# Designing a minibinder against ribose 5-phosphate isomerase B

A surface rich in charged and polar groups poses a chemical problem: water already satisfies those groups, and a binder must replace the interactions it displaces. This site on bacterial ribose 5-phosphate isomerase B mixes acidic and basic side chains, exposed backbone and a few hydrophobic residues.

Target sequence: MDKDKRIIIGSDHAAFELKEKIKDLLVGLDYEVEDAGTYSTTSVNYADFGKKVAKAVSDGTFDRGILLCGTGIGMSMQANRFKGVRAALCSDIFSVRMSRQHNDANILVMGGRVIGDILAFELVREWLDTPFEGGRHLDRILSLDEVG

Starting binder, 71 residues: HYLSAEQLRAMQAFVEAVHKKYKGRRSGEAFRAVARAQLDQLRQLEREGYTVEERRRVKRIKLIIRALLAQ

Predicted starting complex, target first:
Amino acid sequence: MDKDKRIIIGSDHAAFELKEKIKDLLVGLDYEVEDAGTYSTTSVNYADFGKKVAKAVSDGTFDRGILLCGTGIGMSMQANRFKGVRAALCSDIFSVRMSRQHNDANILVMGGRVIGDILAFELVREWLDTPFEGGRHLDRILSLDEVG
Amino acid sequence: HYLSAEQLRAMQAFVEAVHKKYKGRRSGEAFRAVARAQLDQLRQLEREGYTVEERRRVKRIKLIIRALLAQ
Repeated sequence: MDKDKRIIIGSDHAAFELKEKIKDLLVGLDYEVEDAGTYSTTSVNYADFGKKVAKAVSDGTFDRGILLCGTGIGMSMQANRFKGVRAALCSDIFSVRMSRQHNDANILVMGGRVIGDILAFELVREWLDTPFEGGRHLDRILSLDEVG
Repeated sequence: HYLSAEQLRAMQAFVEAVHKKYKGRRSGEAFRAVARAQLDQLRQLEREGYTVEERRRVKRIKLIIRALLAQ
């Protein structure tokens, strides 16, 4: 099995239903999906889905992750506190492309209160399909990993 | 599928040397063929058998190879 076809995904309760739809999309694209939570529309669990996803990407268990919440702003900040995580909050096709082409983003963050389902699906597809360009961007990214 | 810590360090040294040699220019087809083969090996690794440090090394090697092949 190609281990690069594995994605860890998480959401808060506000984006739970969008997360379930994105899981279906990913499975339809032949990805193995791990769901870090939340697991319902209620807030009865204290599981920190954001930390789980960021840690799994940071420690190399997963190459890539997807995080969904209301706006995504705080979640992207939290995820970027983890070594080797390059989380990008995206709400449009251009930012998704730049997150991949120039920055090799390894966590896609989206705000379910900011974008609708159809756009979110297109952003996921584009994010998965857009390769890193390398070149001078590689040198910048490698230097970021050294600031630890 | 398994690669030792020494094999991973050697792979990293190789891909870093290629990156430095070409400085973002397109590498030769022989180097690209080796890089593709190395990427395929890395994609097959069982991650549970590696330390965090080793998994991060794999991610760094894959990043450099993907950048090399994008040129």

No experiment stands behind what follows; the structures and binding outcomes are all computed predictions. Every substitution is in the binder, and each variant is built on and compared with the baseline, the best design so far.

## 1. Binder positions 45, 59, 63 and 66

This variant changes Leu45 to Tyr, Lys59 to Tyr, Leu63 to Trp and Arg66 to Lys. Leu45 grazes target Lys3, and Lys59 hydrogen-bonds to the backbone of target Val57. Leu63 rests against target Asp104, Phe132 and Leu138, while Arg66 pairs with target Asp104.

With these substitutions, the binder ends up with far worse predicted binding. It cannot be placed reliably on the target. The aromatic rings may crowd the interface, but no single substitution can be blamed.

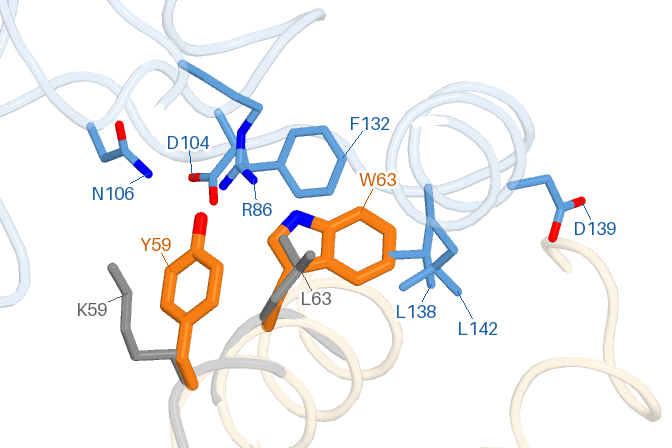
Lys59 to Tyr and Leu63 to Trp, overlaid on the earlier pose near target Asp104, Phe132 and Leu138, with old side chains gray, new ones orange and target residues blue. Each close-up shows one of several predicted models, with close polar atoms joined by dashes; only those that persist from model to model count as bonds in the text.

## 2. Binder position 56

Next comes Arg56 to Glu, in helix 3. The arginine hydrogen-bonds to target Ser58, including its backbone, and lies against target Lys83 despite their like charges.

The change badly hurts predicted binding. Glutamate only brushes those residues and forms no salt bridge with the lysine. Arginine's reach and hydrogen-bond donors probably outweigh the nearby repulsion.

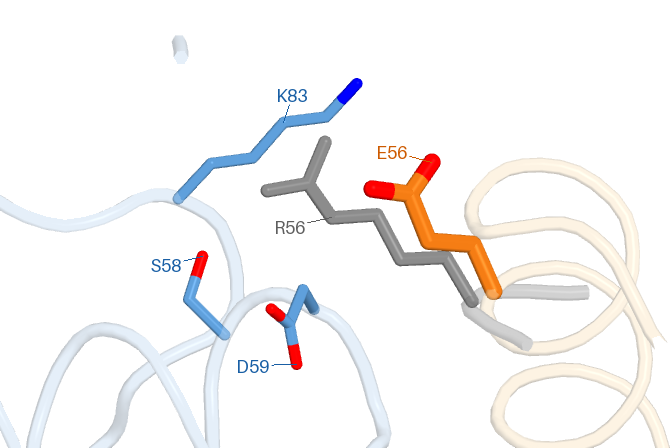
Arg56 to Glu, with target Ser58, Asp59 and Lys83.

## 3. Binder positions 46 and 60

The substitutions are Glu46 to Phe and Arg60 to Gln. Glu46 forms a salt bridge with target Lys3; Arg60 forms one with target Glu146 and contacts target Leu142.

Once both are made, the predicted interaction is undermined. Phe46 leans on target Lys3 and Gln60 hydrogen-bonds to target Asp145, while binder Ile64 loses target Leu142. The neutral contacts apparently fail to repay these losses.

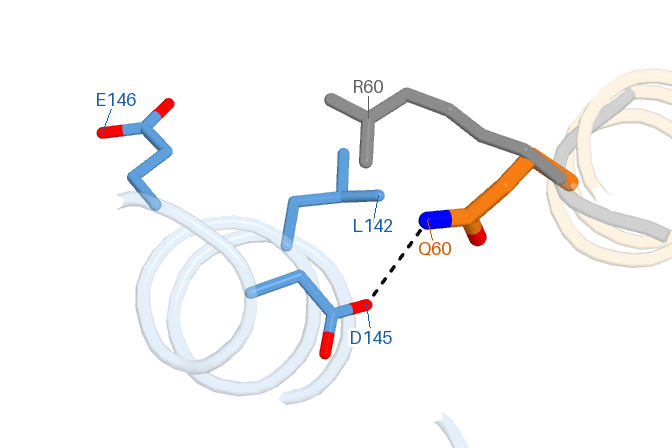
Arg60 to Gln, with target Leu142, Asp145 and Glu146.

## 4. Binder positions 44 and 47

Here Gln44 goes to Tyr and Arg47 to Lys. Gln44 skims target Lys3. Arg47, in a loop, forms salt bridges with target Asp4 and Asp63 and hydrogen-bonds to the target backbone at Lys3, Gly60 and Thr61.

Against the target, this variant is predicted to perform far worse than the baseline. No dependable bound arrangement emerges. Lysine keeps the charge but lacks arginine's broad array of donors, which may matter; the tyrosine could also contribute.

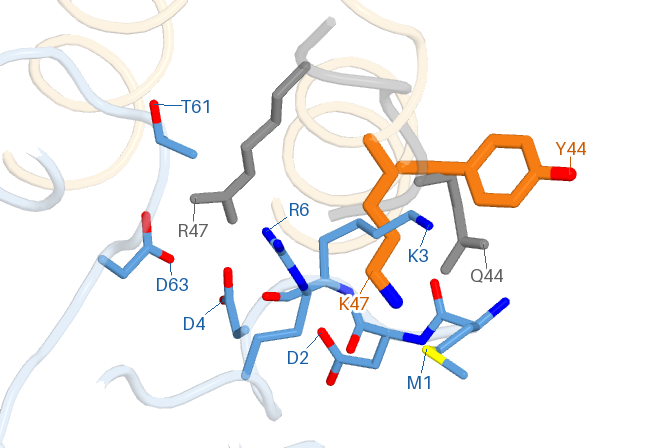
Gln44 to Tyr and Arg47 to Lys, overlaid on the earlier pose near target Lys3, Asp4, Thr61 and Asp63.

## 5. Binder position 47

Arg47 to Phe replaces that same link to the target's aspartates and backbone, this time alone.

The thing to know is that it weakens the modelled interaction. The ring settles against target Lys3 and Thr61, but the polar bonds disappear. Nonpolar contact seems a poor substitute among so many hydrogen-bond acceptors.

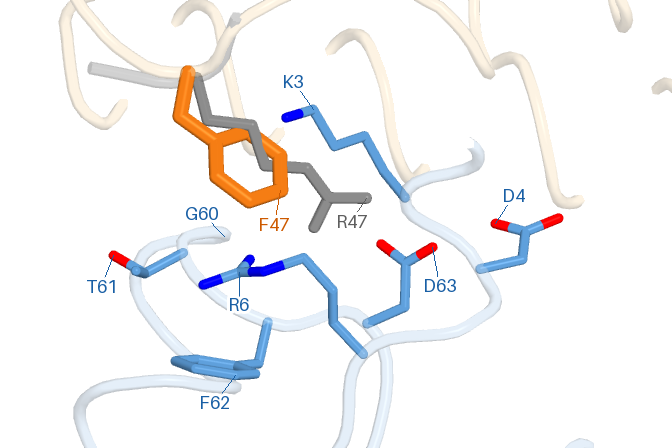
Arg47 to Phe, with target Lys3, Asp4, Thr61 and Asp63.

## 6. Binder position 67

This variant takes Ala67 to Ser. The alanine, in helix 3, sits against target Phe132 and Leu138.

As for the serine, the binder is predicted to bind about as well as before. Ser67 keeps these contacts and adds a hydrogen bond to the backbone of target Gly135, which may just repay the cost of stripping water from its hydroxyl. The baseline keeps alanine.

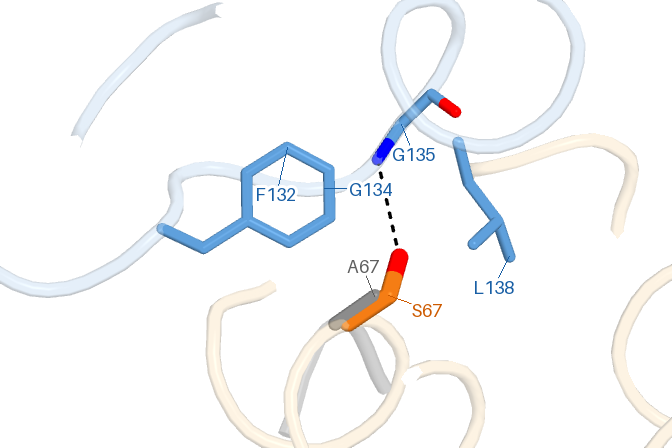
Ala67 to Ser, with target Phe132, Gly135 and Leu138.

## 7. Binder positions 43, 45, 47 and 56

Arg43 to Ile, Leu45 to Ala, Arg47 to Lys and Arg56 to Glu come together. Arg43 pairs with target Asp4 and makes a backbone-to-backbone hydrogen bond with target Lys3. The others meet the target as before: Leu45 lightly at Lys3, Arg47 at the aspartates and backbone, Arg56 at Ser58 and Lys83.

The combined change hurts predicted binding. Ile43, Lys47 and Glu56 still touch the target but lose the arginines' polar bonds, a likely cost despite a new salt bridge from binder Asp40 to target Lys3. The contacts do not explain why the drop is smaller than with Glu56 alone.

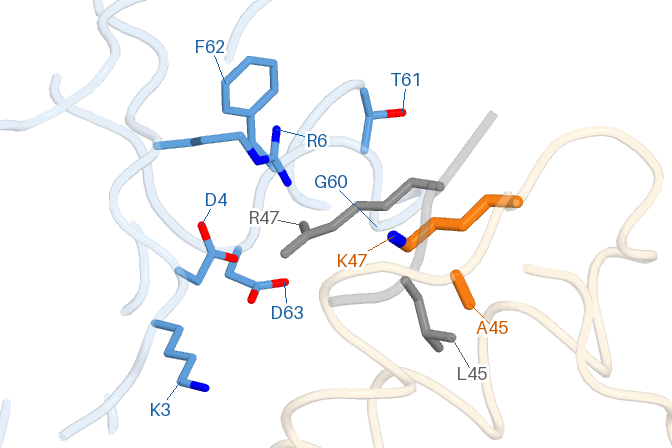
Arg47 to Lys and Leu45 to Ala, with target Lys3, Arg6, Gly60 and Asp63.

## 8. Binder position 46

Glu46 to Asp shortens the loop side chain that pairs with target Lys3.

Once it is made, the predicted interaction stays at about the baseline level. Asp46 has no lasting target contact, so the salt bridge appears dispensable. The baseline is unchanged.

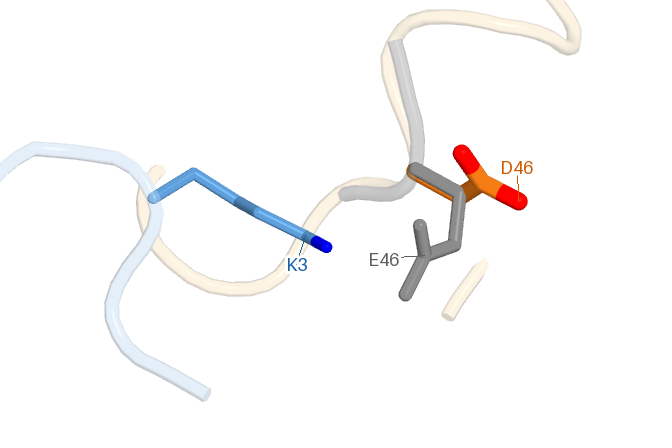
Glu46 to Asp, with target Lys3.

## 9. Binder position 43

Arg43 to Glu reverses the charge of the helix 2 residue that bonds to target Asp4 and the backbone of target Lys3.

This variant is predicted to perform worse than the baseline. Glu43 only grazes target Asp2 and Lys3. Binder Lys62 also loses its salt bridge to target Asp4, and binder Arg66 its bridge to target Asp104. An acid facing acids plausibly unsettles the wider network.

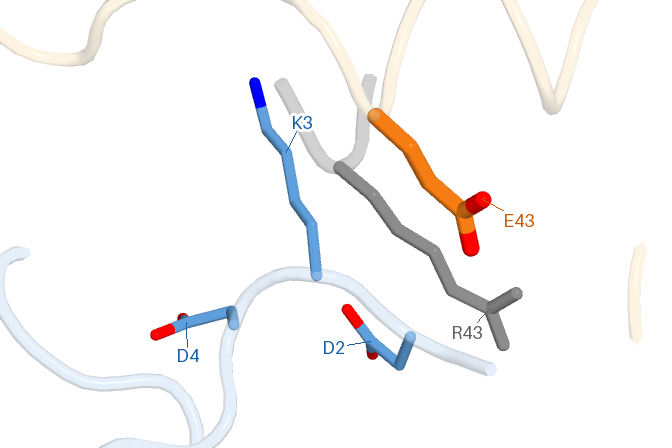
Arg43 to Glu, with target Asp2, Lys3 and Asp4.

## 10. Binder position 63

Leu63 to Gln puts an amide where leucine meets target Asp104, Phe132 and Leu138.

The point to note is that it greatly weakens the predicted interaction. The binder has no trustworthy placement. Glutamine is similar in size, so the likely problem is a polar group against hydrophobic neighbours.

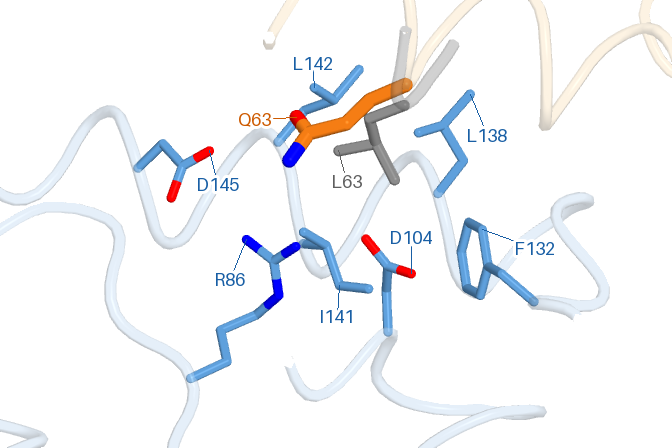
Leu63 to Gln, overlaid on the earlier pose near target Asp104, Phe132 and Leu138.

## 11. Binder position 47

Arg47 to Tyr offers a ring and hydroxyl to the target aspartates and backbone that arginine engages.

As for the tyrosine, the binder ends up with worse predicted binding. Tyr47 lies against target Lys3, Arg6 and Thr61 without restoring the polar bonds, and salt bridges elsewhere switch partners. A neutral hydroxyl seems unable to replace arginine's charged guanidinium group.

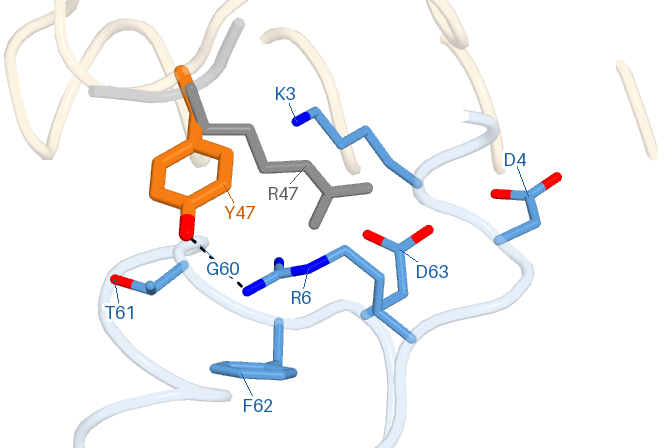
Arg47 to Tyr, with target Lys3, Arg6, Thr61 and Asp63.

## 12. Binder positions 52 and 63

The substitutions are Val52 to Ala and Leu63 to Asn. Val52 contacts target Asp59, and Leu63 covers target Asp104, Phe132 and Leu138.

The change severely hurts predicted binding. The binder's position becomes uncertain. This fits the glutamine result at position 63, although trimming Val52 may add to the loss.

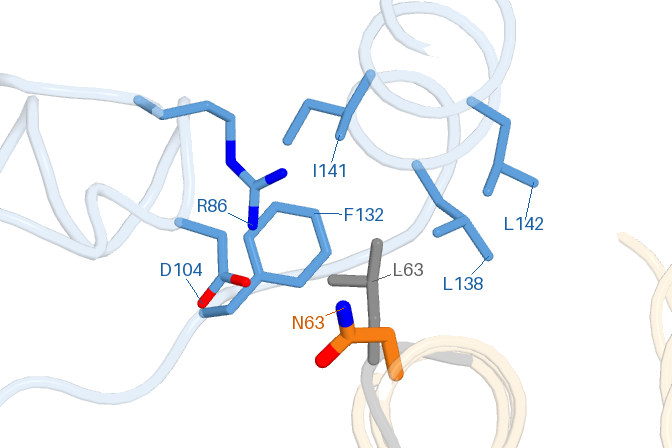
Leu63 to Asn, overlaid on the earlier pose near target Asp104, Phe132 and Leu138.

## 13. Binder positions 46 and 59

Here Glu46 goes to Pro and Lys59 to Leu. Glu46 pairs with target Lys3, and Lys59 hydrogen-bonds to the backbone of target Val57.

Once both are made, the predicted interaction is strengthened. Pro46 makes no steady target contact, while Leu59 nestles against target Gly60 and Asp63. Leucine may fit more snugly and proline may stiffen the loop, but their effects cannot be separated. Both enter the baseline.

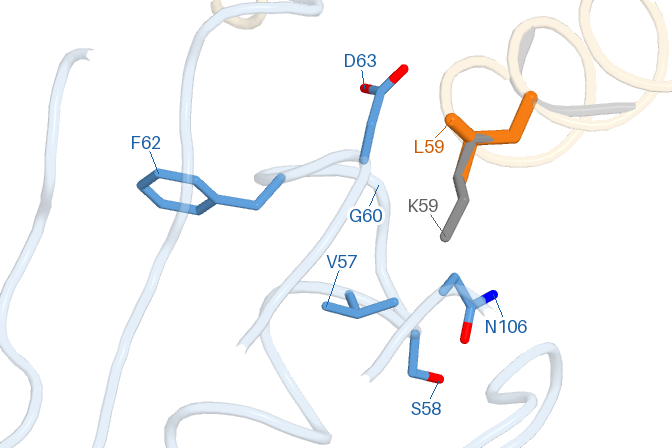
Lys59 to Leu, with target Val57, Gly60 and Asp63.

## 14. Binder positions 1, 23, 35 and 54

This variant changes His1 to Asn, Lys23 to Arg, Ala35 to Leu and Glu54 to Asn. Only Lys23 has a steady target contact, a salt bridge with Asp139.

It is predicted to perform better than the baseline. None of the new residues holds a steady target contact in this model, so their contacts do not explain the gain. All four are carried forward.

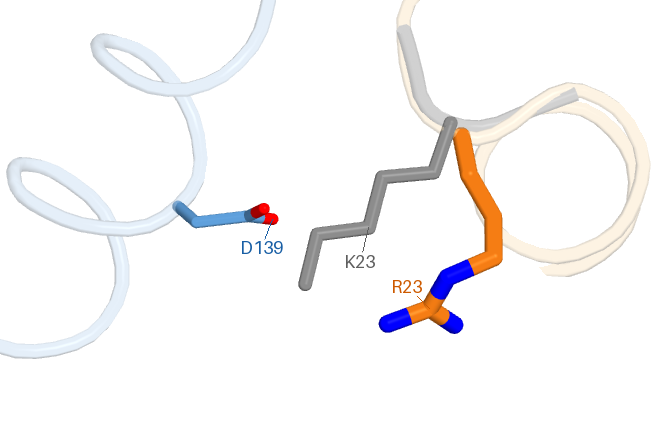
Lys23 to Arg, with target Asp139.

## 15. Binder positions 55, 59, 63 and 67

Arg55 to His, Leu59 to Tyr, Leu63 to Trp and Ala67 to Thr all alter helix 3. On the target, Arg55 bonds to the backbone of Asp59, Leu59 meets Gly60 and Asp63, and Leu63 and Ala67 share Phe132 and Leu138.

The thing to know about this set is that it greatly weakens the predicted interaction. No reliable complex is found. Crowding is plausible, but as in variant 1, Tyr59 and Trp63 are not tested separately.

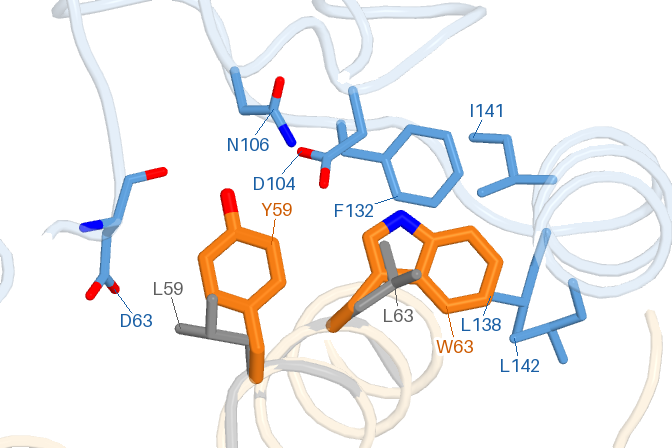
Leu59 to Tyr and Leu63 to Trp, overlaid on the earlier pose near target Asp63, Phe132 and Leu138.

## 16. Binder position 28

Gly28 to Pro changes a loop residue with no steady target contact.

As for the proline, the binder ends up with better predicted binding. Pro28 also stays clear of the target, so contacts offer no explanation. Restricting a flexible backbone may help hold the helices in place. Pro28 joins the baseline.

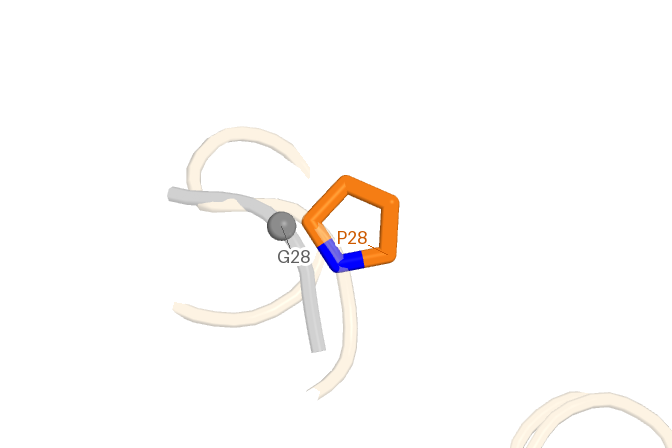
Gly28 to Pro, with no target residue near enough to draw.

## 17. Binder position 47

Next comes Arg47 to Pro. In this baseline, the arginine lies against target Lys3, bonds to the backbone of target Gly60 and pairs with target Asp63.

The change sharply hurts predicted binding. Proline only brushes target Arg6, Gly60 and Thr61, and binder Gln71 loses its bond to the backbone of target Glu133. Missing charge and donors are again the likely cause, perhaps compounded by a distorted loop.

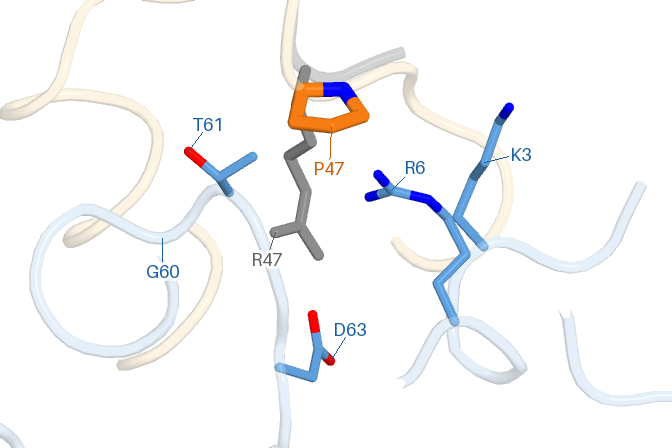
Arg47 to Pro, with target Lys3, Arg6, Gly60 and Asp63.

## 18. Binder position 45

Leu45 to Val shortens a loop residue that skims target Lys3.

Once it is made, the predicted interaction is roughly preserved. Valine touches just as lightly, suggesting a peripheral position, although binder Gln71 loses its bond to target Glu133. The baseline keeps leucine.

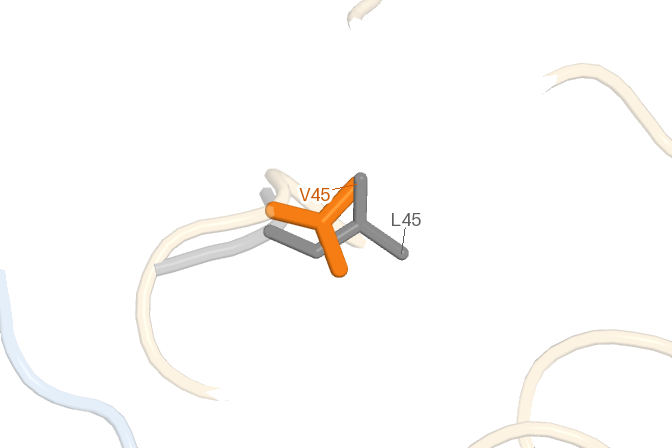
Leu45 to Val, with no target residue near enough to draw.

## 19. Binder positions 43, 46, 63 and 67

The substitutions are Arg43 to Ala, Pro46 to Gln, Leu63 to Tyr and Ala67 to Ile. Arg43 engages target Asp2, Lys3 and Asp4, and Pro46 grazes target Lys3. Leu63 and Ala67 lie against target Phe132 and Leu138.

This variant is predicted to perform far worse than the baseline. Its placement on the target is unresolved. Losing the arginine and crowding the hydrophobic patch could both contribute.

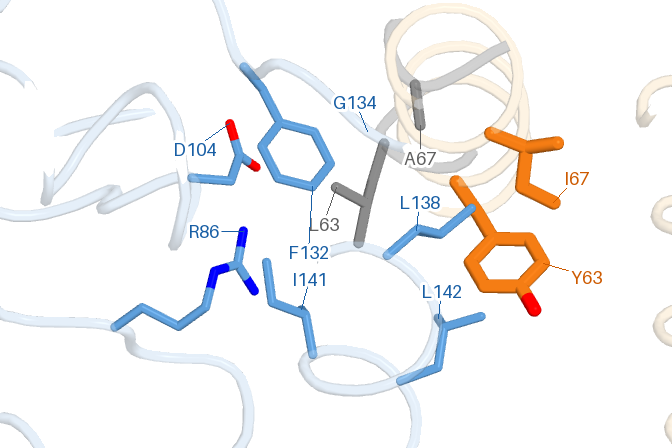
Leu63 to Tyr and Ala67 to Ile, overlaid on the earlier pose near target Asp104, Phe132 and Leu138.

## The resulting design

The best design is variant 16, carrying Asn1, Arg23, Pro28, Leu35, Pro46, Asn54 and Leu59. It is predicted to bind far better than the start, with a confidently modelled interface. In this final model, Arg23 does form a salt bridge with target Asp139.

Final sequence: NYLSAEQLRAMQAFVEAVHKKYRGRRSPEAFRAVLRAQLDQLRQLPREGYTVENRRRVLRIKLIIRALLAQ

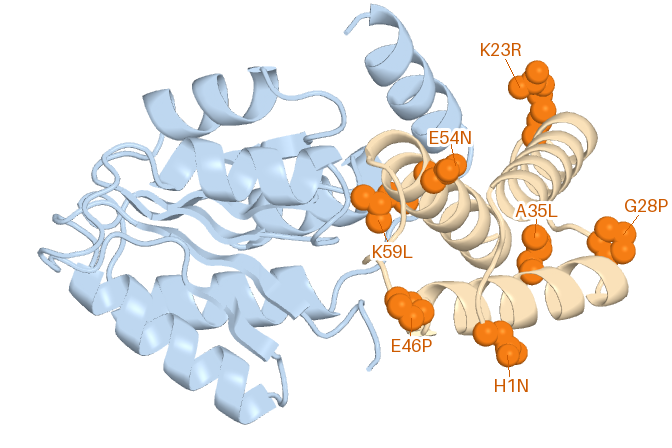
The final complex, with the target pale blue, the binder pale orange and side chains that differ from the start as orange spheres.

## What this target wants

The predictions favor a compact hydrophobic contact flanked by long, positive hydrogen-bond donors. Binder Leu63 covers target Phe132 and Leu138, with a small alanine or serine beside it at position 67. Binder Arg43 and Arg47 engage target Asp4, Asp63 and nearby backbone, while Arg56 bonds to target Ser58. Binder Arg55, Lys62 and Arg66 add salt bridges, though their individual value is untested.

Proline is favored at binder position 28, and Leu59 with Pro46 as a pair. Positions 45 and 46 tolerate conservative changes.

The predictions argue against acids at binder positions 43 and 56, any tested replacement of Arg47, and polar amides at position 63. Aromatic residues at 59 and 63 also warrant caution, although they appear only alongside other substitutions.